# Reading a minibinder interface on RsfS, one mutant at a time

The target is the bacterial ribosomal silencing factor RsfS: MTQPKKKTALSGGIGSVSEKKPMDSKSKAFLCAEEADKLKAADVVLLEVSKYSSFADYFVICSGKSGRQVQGIADSIERSLKEAGIRPLGVEGLREGQWVLMDYGDVIVHVFYEPVRFFYDLESLWSEAETVRWNERSDRADAVKAEEFL

The starting design is a 68-residue minibinder: VEELKELVEMLKEFVEDLKEELADLKAQGNLSNYTAQLLTIIKIMLVENKIEKVKRRIARLEAEIAAQ

A model of the two together, with the target as the first chain:
């Protein structure tokens, strides 16, 4: 049986969060993808990776066209989740704006500068993972995956 | 044929560059935070995968050259 309703506003800091049911992994991933889309991130993809990865349930992958846009997308995602009471375990790469990794535990957000995304081709390691629809526009996220260089 | 041989040599050099990057990533021990370790692990997986893909391309090109 869950504990009583949350009684105080979250002011920040890990460990001050109530013991109420947290936002589930999929809902966190949806929020990240929706926020990236609001910021005009390119190629927003949501992958369910729990069967193929020991460190997350979902990847949210998107791109910016400049280091500044990458930083803006990441900052907006972090702000949006903070408003929902969710703080990242860590953020790497934000200053450089080339590949930002935002670690929300069960959800990992990757915000790439477009050329860097192309170079690493992150999705290729999880090509069998299910692409998850997160809004009506993401129906195109099931589009044919690019054939790997072979 | 000469153009293909040049491409093969460039790709072999690229593989050696990737191997150096991989060694540097693997030498990163005792990172101060978990998220930096996670990014490093993912980079290692991706660079290893890229090395394998480029090696396959080299093998296909070498077979094409040998068929000349």

The site on RsfS spans a sheet and a neighboring helical stretch. The strands present hydrophobic W99, L101 and I108, bordered by G90 and the acidic E92 and D103, with F55 on a nearby loop. The helical stretch contributes F119, Y120, L122, S124 and L125. The binder lays helix 2 across this surface, while helix 1 reaches target F119.

All the structures and outcomes here are computed predictions, and none comes from an experiment. Each mutant is built on and compared with the baseline, meaning the best design up to that point.

## Along helix 2

The first mutation is K53H. Binder K53 starts out hydrogen-bonded to target S124. Modeling suggests that, upon K53H, the binder loses affinity for the target, so the starting design remains the baseline. The mutant cannot be placed reliably enough to say what the histidine touches. It may lack the reach or charge of lysine, but that is a guess from chemistry alone.

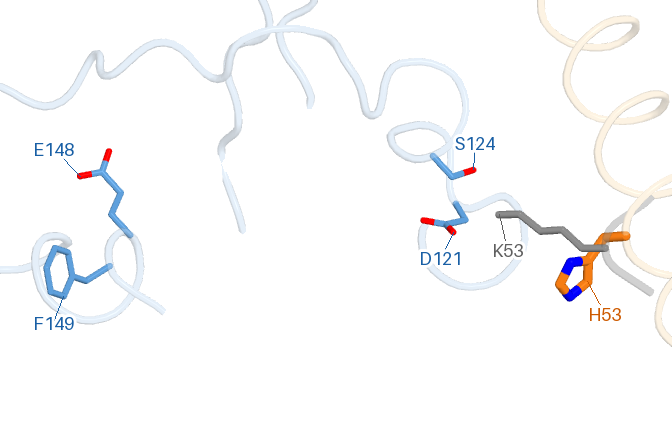
K53H near target D121, S124, E148 and F149, with the old side chain in gray, the new one in orange and target residues in blue. Throughout, dashed lines are the polar contacts of just the one model drawn; only those that persist from model to model count as bonds in the text.

Next come L39F and N49H together. Binder L39 rests on target W99 and L101, and binder N49 lies against target L125. With both mutations in place, the binder is predicted to outperform the baseline, and the pair is carried forward.

F39 keeps the leucine's partners and extends to target E92, while H49 adds packing and a hydrogen bond at target S124. The neighbors adjust too: binder T35 gains a hydrogen bond to target D103 and leaves target V91, binder L38 leaves target L101, and binder K53 gives up its bond to S124. Broader coverage of the sheet and the new polar contacts could each help, but the two mutations cannot be credited separately.

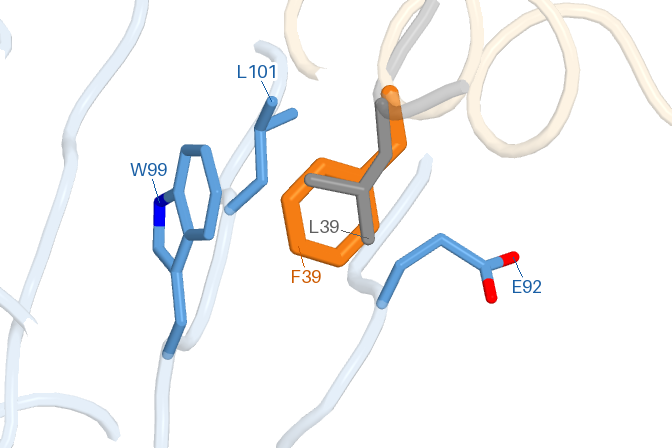
L39F with target E92, W99 and L101.

Another mutant pairs Y34I with K50V. Binder Y34 only grazes target F55 and D103, whereas binder K50 lies along target F119 and hydrogen-bonds to its backbone. Per the model, binding moves sharply downward from the baseline, and neither mutation is kept. I34 has no lasting contact with the target, and V50 touches target Y120 instead of F119. A valine side chain cannot donate a hydrogen bond, which is a plausible cost, though removing the tyrosine may matter as well.

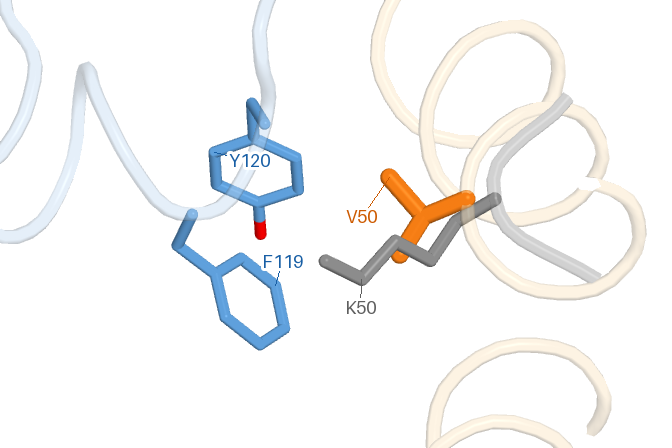
K50V with target F119 and Y120.

M45V and K53N also arrive together. Binder M45 sits among target F55, L125 and W126, and in this baseline binder K53 forms a salt bridge with target D121. Modeling suggests that the binder loses affinity, so the baseline stands. V45 reaches only L125, N53 finds no steady partner, and binder I42 comes off target F55. Both replacements are shorter, so the loss could reflect thinner hydrophobic packing, the missing charge pair, or both.

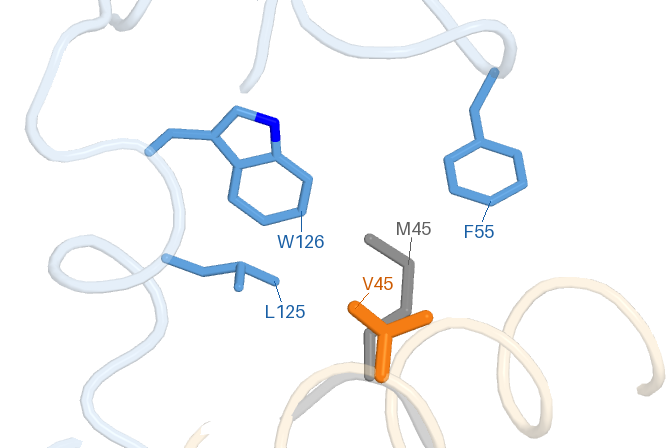
M45V with target F55, L125 and W126.

L46A changes the middle of helix 2, where the leucine contacts target W99, Y120, L122 and L125. With L46A in place, the binder outperforms the baseline in the prediction, and this mutant takes over as the baseline. A46 touches only Y120, so the contacts alone do not explain the gain. One reading is that leucine crowds this spot, while alanine, which also favors helix formation, lets the helix sit more comfortably.

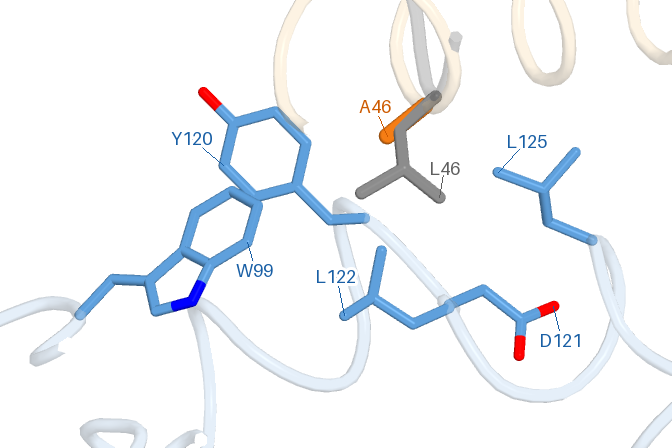
L46A with target W99, Y120, D121, L122 and L125.

## The target's sheet and helical stretch

T35H sits near the start of helix 2. The threonine lies against target G90, E92 and D103, with a hydrogen bond to D103. Per the model, binding after T35H falls far below the baseline, so T35 stays.

H35 keeps those contacts and adds packing on target L89 and a hydrogen bond to its backbone. Binder A36 trades its packing on target E92 for a backbone hydrogen bond, binder I41 meets target F55, and binder R57 leaves target L150. The added contacts do not account for a loss, but changes this far apart suggest that the ring shifts the whole helix.

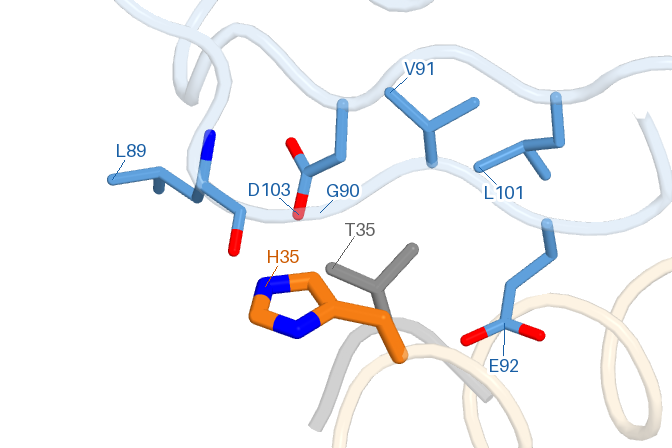
T35H with target L89, G90, V91, E92, L101 and D103.

The next mutant combines H49M and K50V. Binder H49 contacts target S124 and L125 and hydrogen-bonds to the serine, while binder K50 bonds to the backbone of target F119. With this pair in place, the binder is expected to underperform the baseline, and both are dropped. M49 touches only L125, V50 rests on target F119 and Y120, and binder R57 loses target L150. Hydrophobic contact apparently does not repay the missing hydrogen bonds, although each mutation's share is unknown.

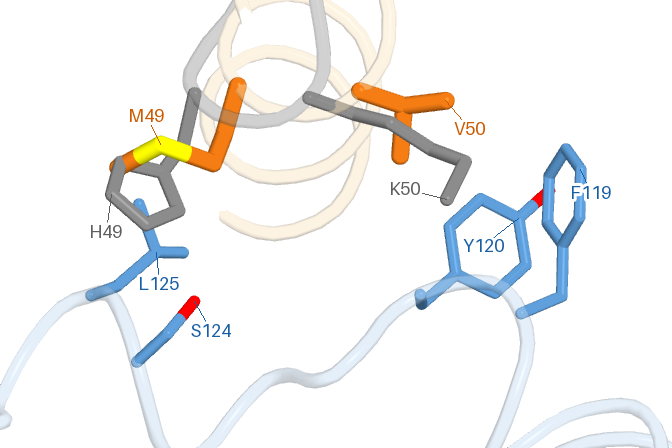
H49M and K50V with target F119, Y120, S124 and L125.

L18P is on helix 1, where the leucine leans on target F119. Modeled binding moves downward relative to the baseline, and the leucine is retained. P18 makes only glancing contact with F119. Binder F14 also loses that ring, and binder R57 loses target L150. Proline lacks the backbone NH that a helix uses for hydrogen bonding, so it may distort helix 1 as well as removing hydrophobic surface.

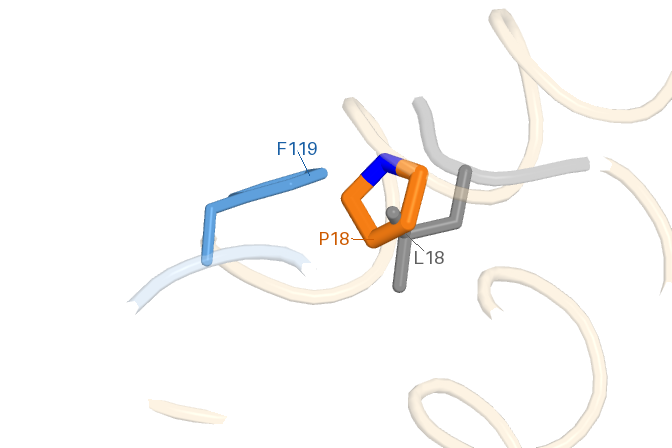
L18P with target F119.

A46F replaces the alanine that touches target Y120. Modeling suggests that, upon A46F, the binder loses a great deal of affinity, so A46 stays. The ring contacts target W99, Y120, L122, L125 and W126, but binder K50 stops packing against target F119 and binder R57 leaves target L150. Alanine ranks above both leucine and phenylalanine here, which fits a tight space where extra bulk props the helix away from its other partners.

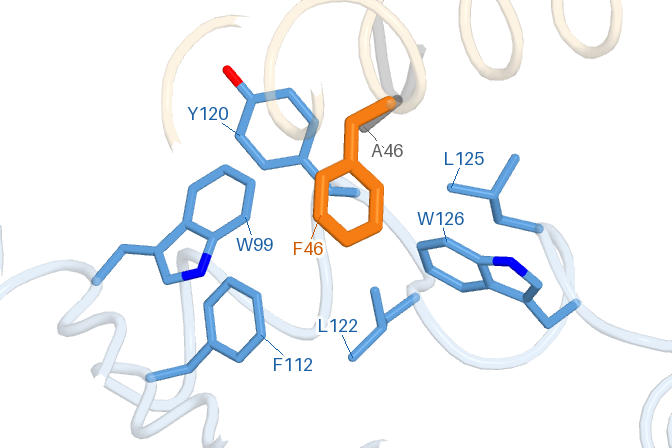
A46F with target W99, F112, Y120, L122, L125 and W126.

H49V changes only the histidine, which lies against target S124 and L125 and hydrogen-bonds to S124. With H49V in place, the binder is predicted to underperform the baseline, and H49 remains. Valine holds on to L125 alone, as asparagine and methionine do at this position. That points to the serine contact as the histidine's likely contribution, though valine's poorer fit in helices may add to the cost.

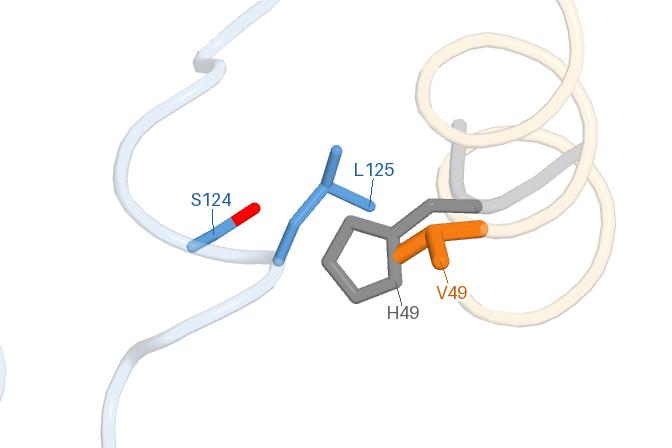
H49V with target S124 and L125.

N33K lies in the binder loop leading into helix 2. In this baseline the asparagine just brushes target E92. Per the model, binding after N33K moves downward, so the baseline is unchanged. K33 does form a salt bridge with E92, while binder R57 loses target L150. The contacts offer no clear explanation. Possibly a charge pair at the rim earns too little to pay for desolvating and ordering a flexible lysine.

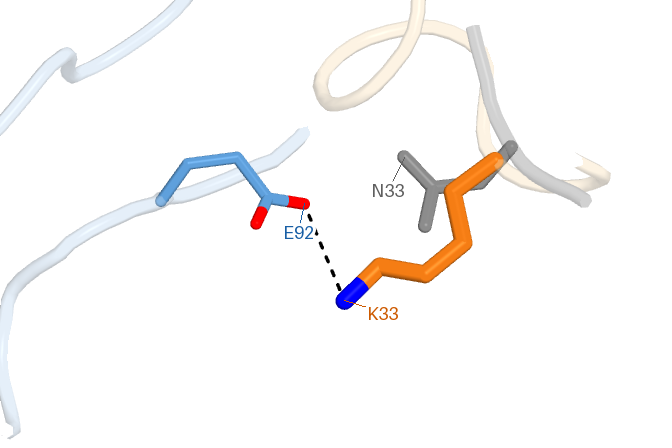
N33K with target E92.

T35W replaces the threonine that sits on target G90, E92 and D103. Modeling suggests a large loss of affinity, and the mutation is discarded. W35 keeps those partners, including the hydrogen bond to D103, and adds target L89.

Elsewhere, binder A36 leaves target E92, and binder K50 loses both its packing and its hydrogen bond at target F119. Binder E21 now presses on target F119 and Y120, and binder K43 also meets Y120. As with histidine, the likely trouble is that a ring fits against this part of the sheet only if the binder shifts.

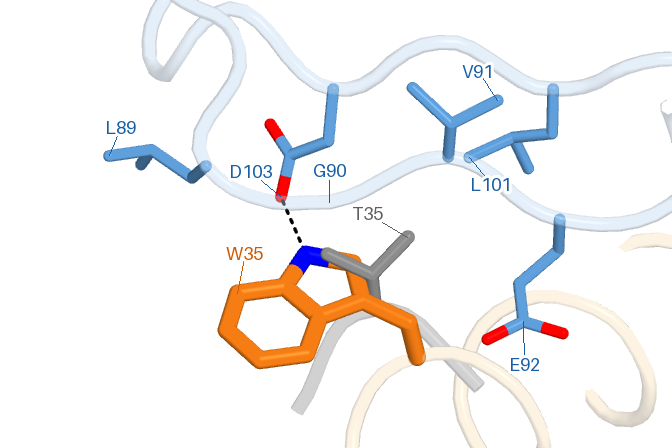
T35W with target L89, G90, V91, E92, L101 and D103.

## The target's tail and aromatic side chains

R57K alters a helix 2 residue that rests against L150, the target's C-terminal residue. With R57K in place, the binder matches the baseline in the prediction, and arginine is kept. K57 makes the same contact. Both side chains are long and positively charged, so the arginine's guanidinium group seems to add nothing special.

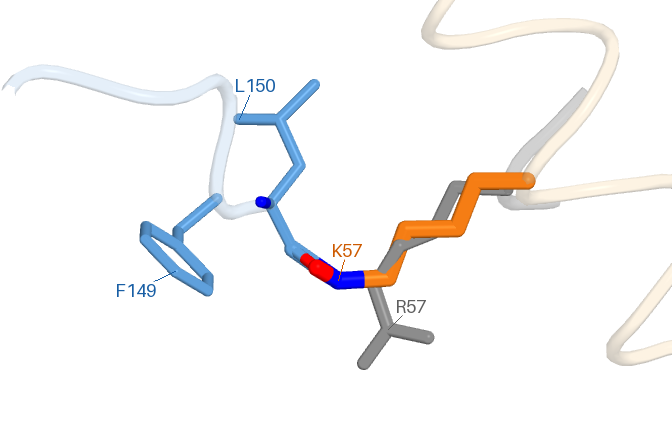
R57K with target F149 and L150.

F14I changes a helix 1 ring that contacts target F119. Computed binding moves downward from the baseline, so F14 stays. I14 makes no persistent contact with the target. The shorter, branched side chain probably cannot span the gap, and it may also alter how the binder's helices pack together.

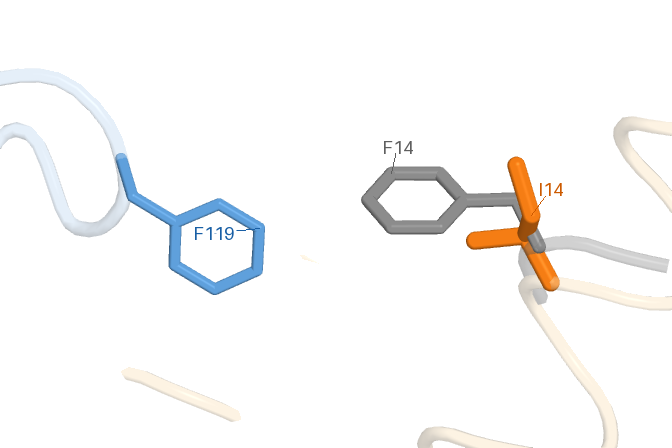
F14I with target F119.

E21L is farther along helix 1, where the glutamate hydrogen-bonds to target Y120. Modeling suggests that, upon E21L, the binder gains affinity, and this mutant becomes the baseline. L21 gives up the hydrogen bond and settles against target F119, while binder R57 comes away from target L150. Leucine sits about a turn from binder L18, and covering an aromatic ring with hydrocarbon is probably worth more here than a polar bond that competes with water.

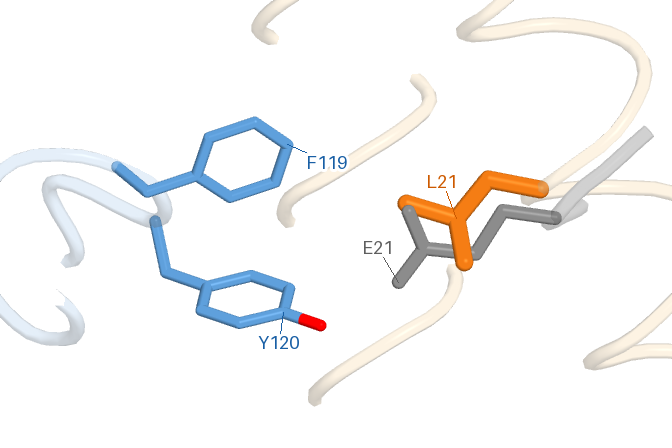
E21L with target F119 and Y120.

R57K comes up again, now on a baseline where R57 has no steady partner on the target. With the lysine in place, the binder is predicted to match the baseline, which keeps R57. K57 is just as unengaged. The two comparisons together suggest that this position is peripheral, so the lost contact with target L150 is a weak explanation for the earlier declines.

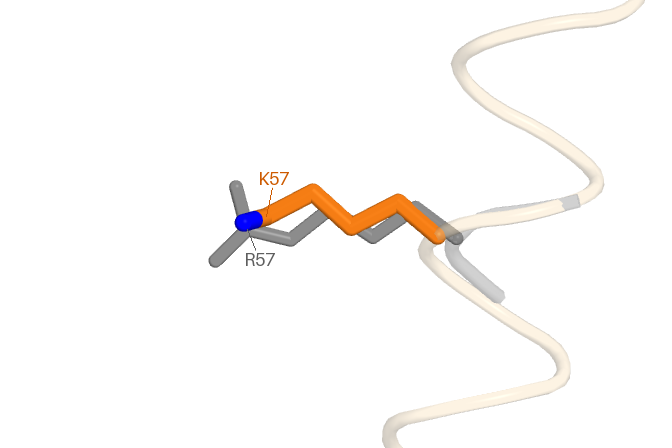
R57K, with no target residue close enough to be drawn.

F39H swaps the ring lying over target E92, W99 and L101. Per the model, binding moves neither up nor down to any clear degree, and F39 is retained. H39 covers the same residues. Binder T35 shifts its packing from target D103 to V91, binder I42 shifts from target H110 to W126, and binder L38 regains target L101. A flat ring may matter more here than strong hydrophobicity, which would suit a patch with an acidic edge.

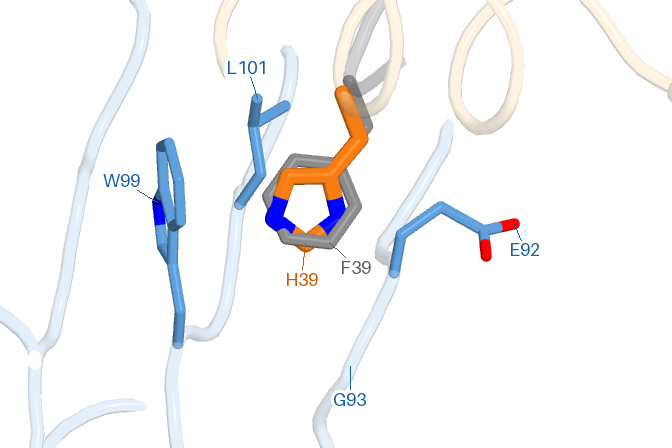
F39H with target E92, G93, W99 and L101.

L18A shortens a leucine that lies against target F119. Modeling suggests that the binder loses affinity, so L18 stays. A18 no longer holds a contact with the target, and binder K50 also loses its packing on F119. Since alanine is comfortable in a helix, the declines with both alanine and proline suggest that the leucine side chain itself matters.

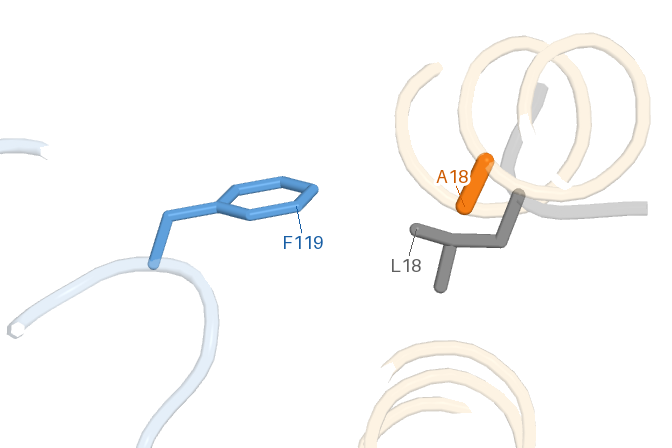
L18A with target F119.

## The whole interface

The best design overall carries E21L, L39F, L46A and N49H. Its predicted binding is far better than that of the start, and its interface is modeled with confidence.

Its sequence is: VEELKELVEMLKEFVEDLKELLADLKAQGNLSNYTAQLFTIIKIMAVEHKIEKVKRRIARLEAEIAAQ

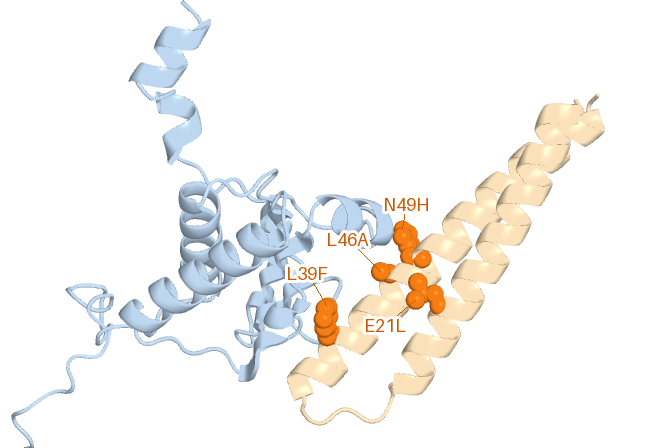
The final complex, with the target in pale blue, the binder in pale orange and the side chains that differ from the start as orange spheres.

The predictions favor a helix with a hydrophobic center that fits closely against RsfS. Binder L38, I42 and M45 gather around target F55, with M45 also reaching target L125 and W126, while binder F39, I42 and K43 cover target W99. Position 39 does about equally well with phenylalanine or histidine. Binder positions 35 and 46 favor small side chains: threonine at 35, hydrogen-bonded to target D103, and alanine at 46, beside target Y120.

Farther along helix 2, the favored side chains combine reach with a polar tip. Binder H49 hydrogen-bonds to target S124, binder K50 bonds to the backbone of target F119, and binder K53 engages target D121 and S124. The cases for K50 and M45 are less direct, since each is changed only alongside another residue. On helix 1, the predictions favor leucines at 18 and 21 against target F119. They also favor keeping binder F14, although it is not among the final design's steady contacts. Binder position 57 accepts arginine or lysine.

The changes to avoid in the binder, going by these predictions, are rings at 35, bulk at 46, lysine at 33, alanine or proline at 18, and replacements that give up the polar contacts at 49, 50 and 53. Several of the lowest-ranked mutants touch more of the target at the mutated position, so judge a new contact together with what happens across the rest of the interface.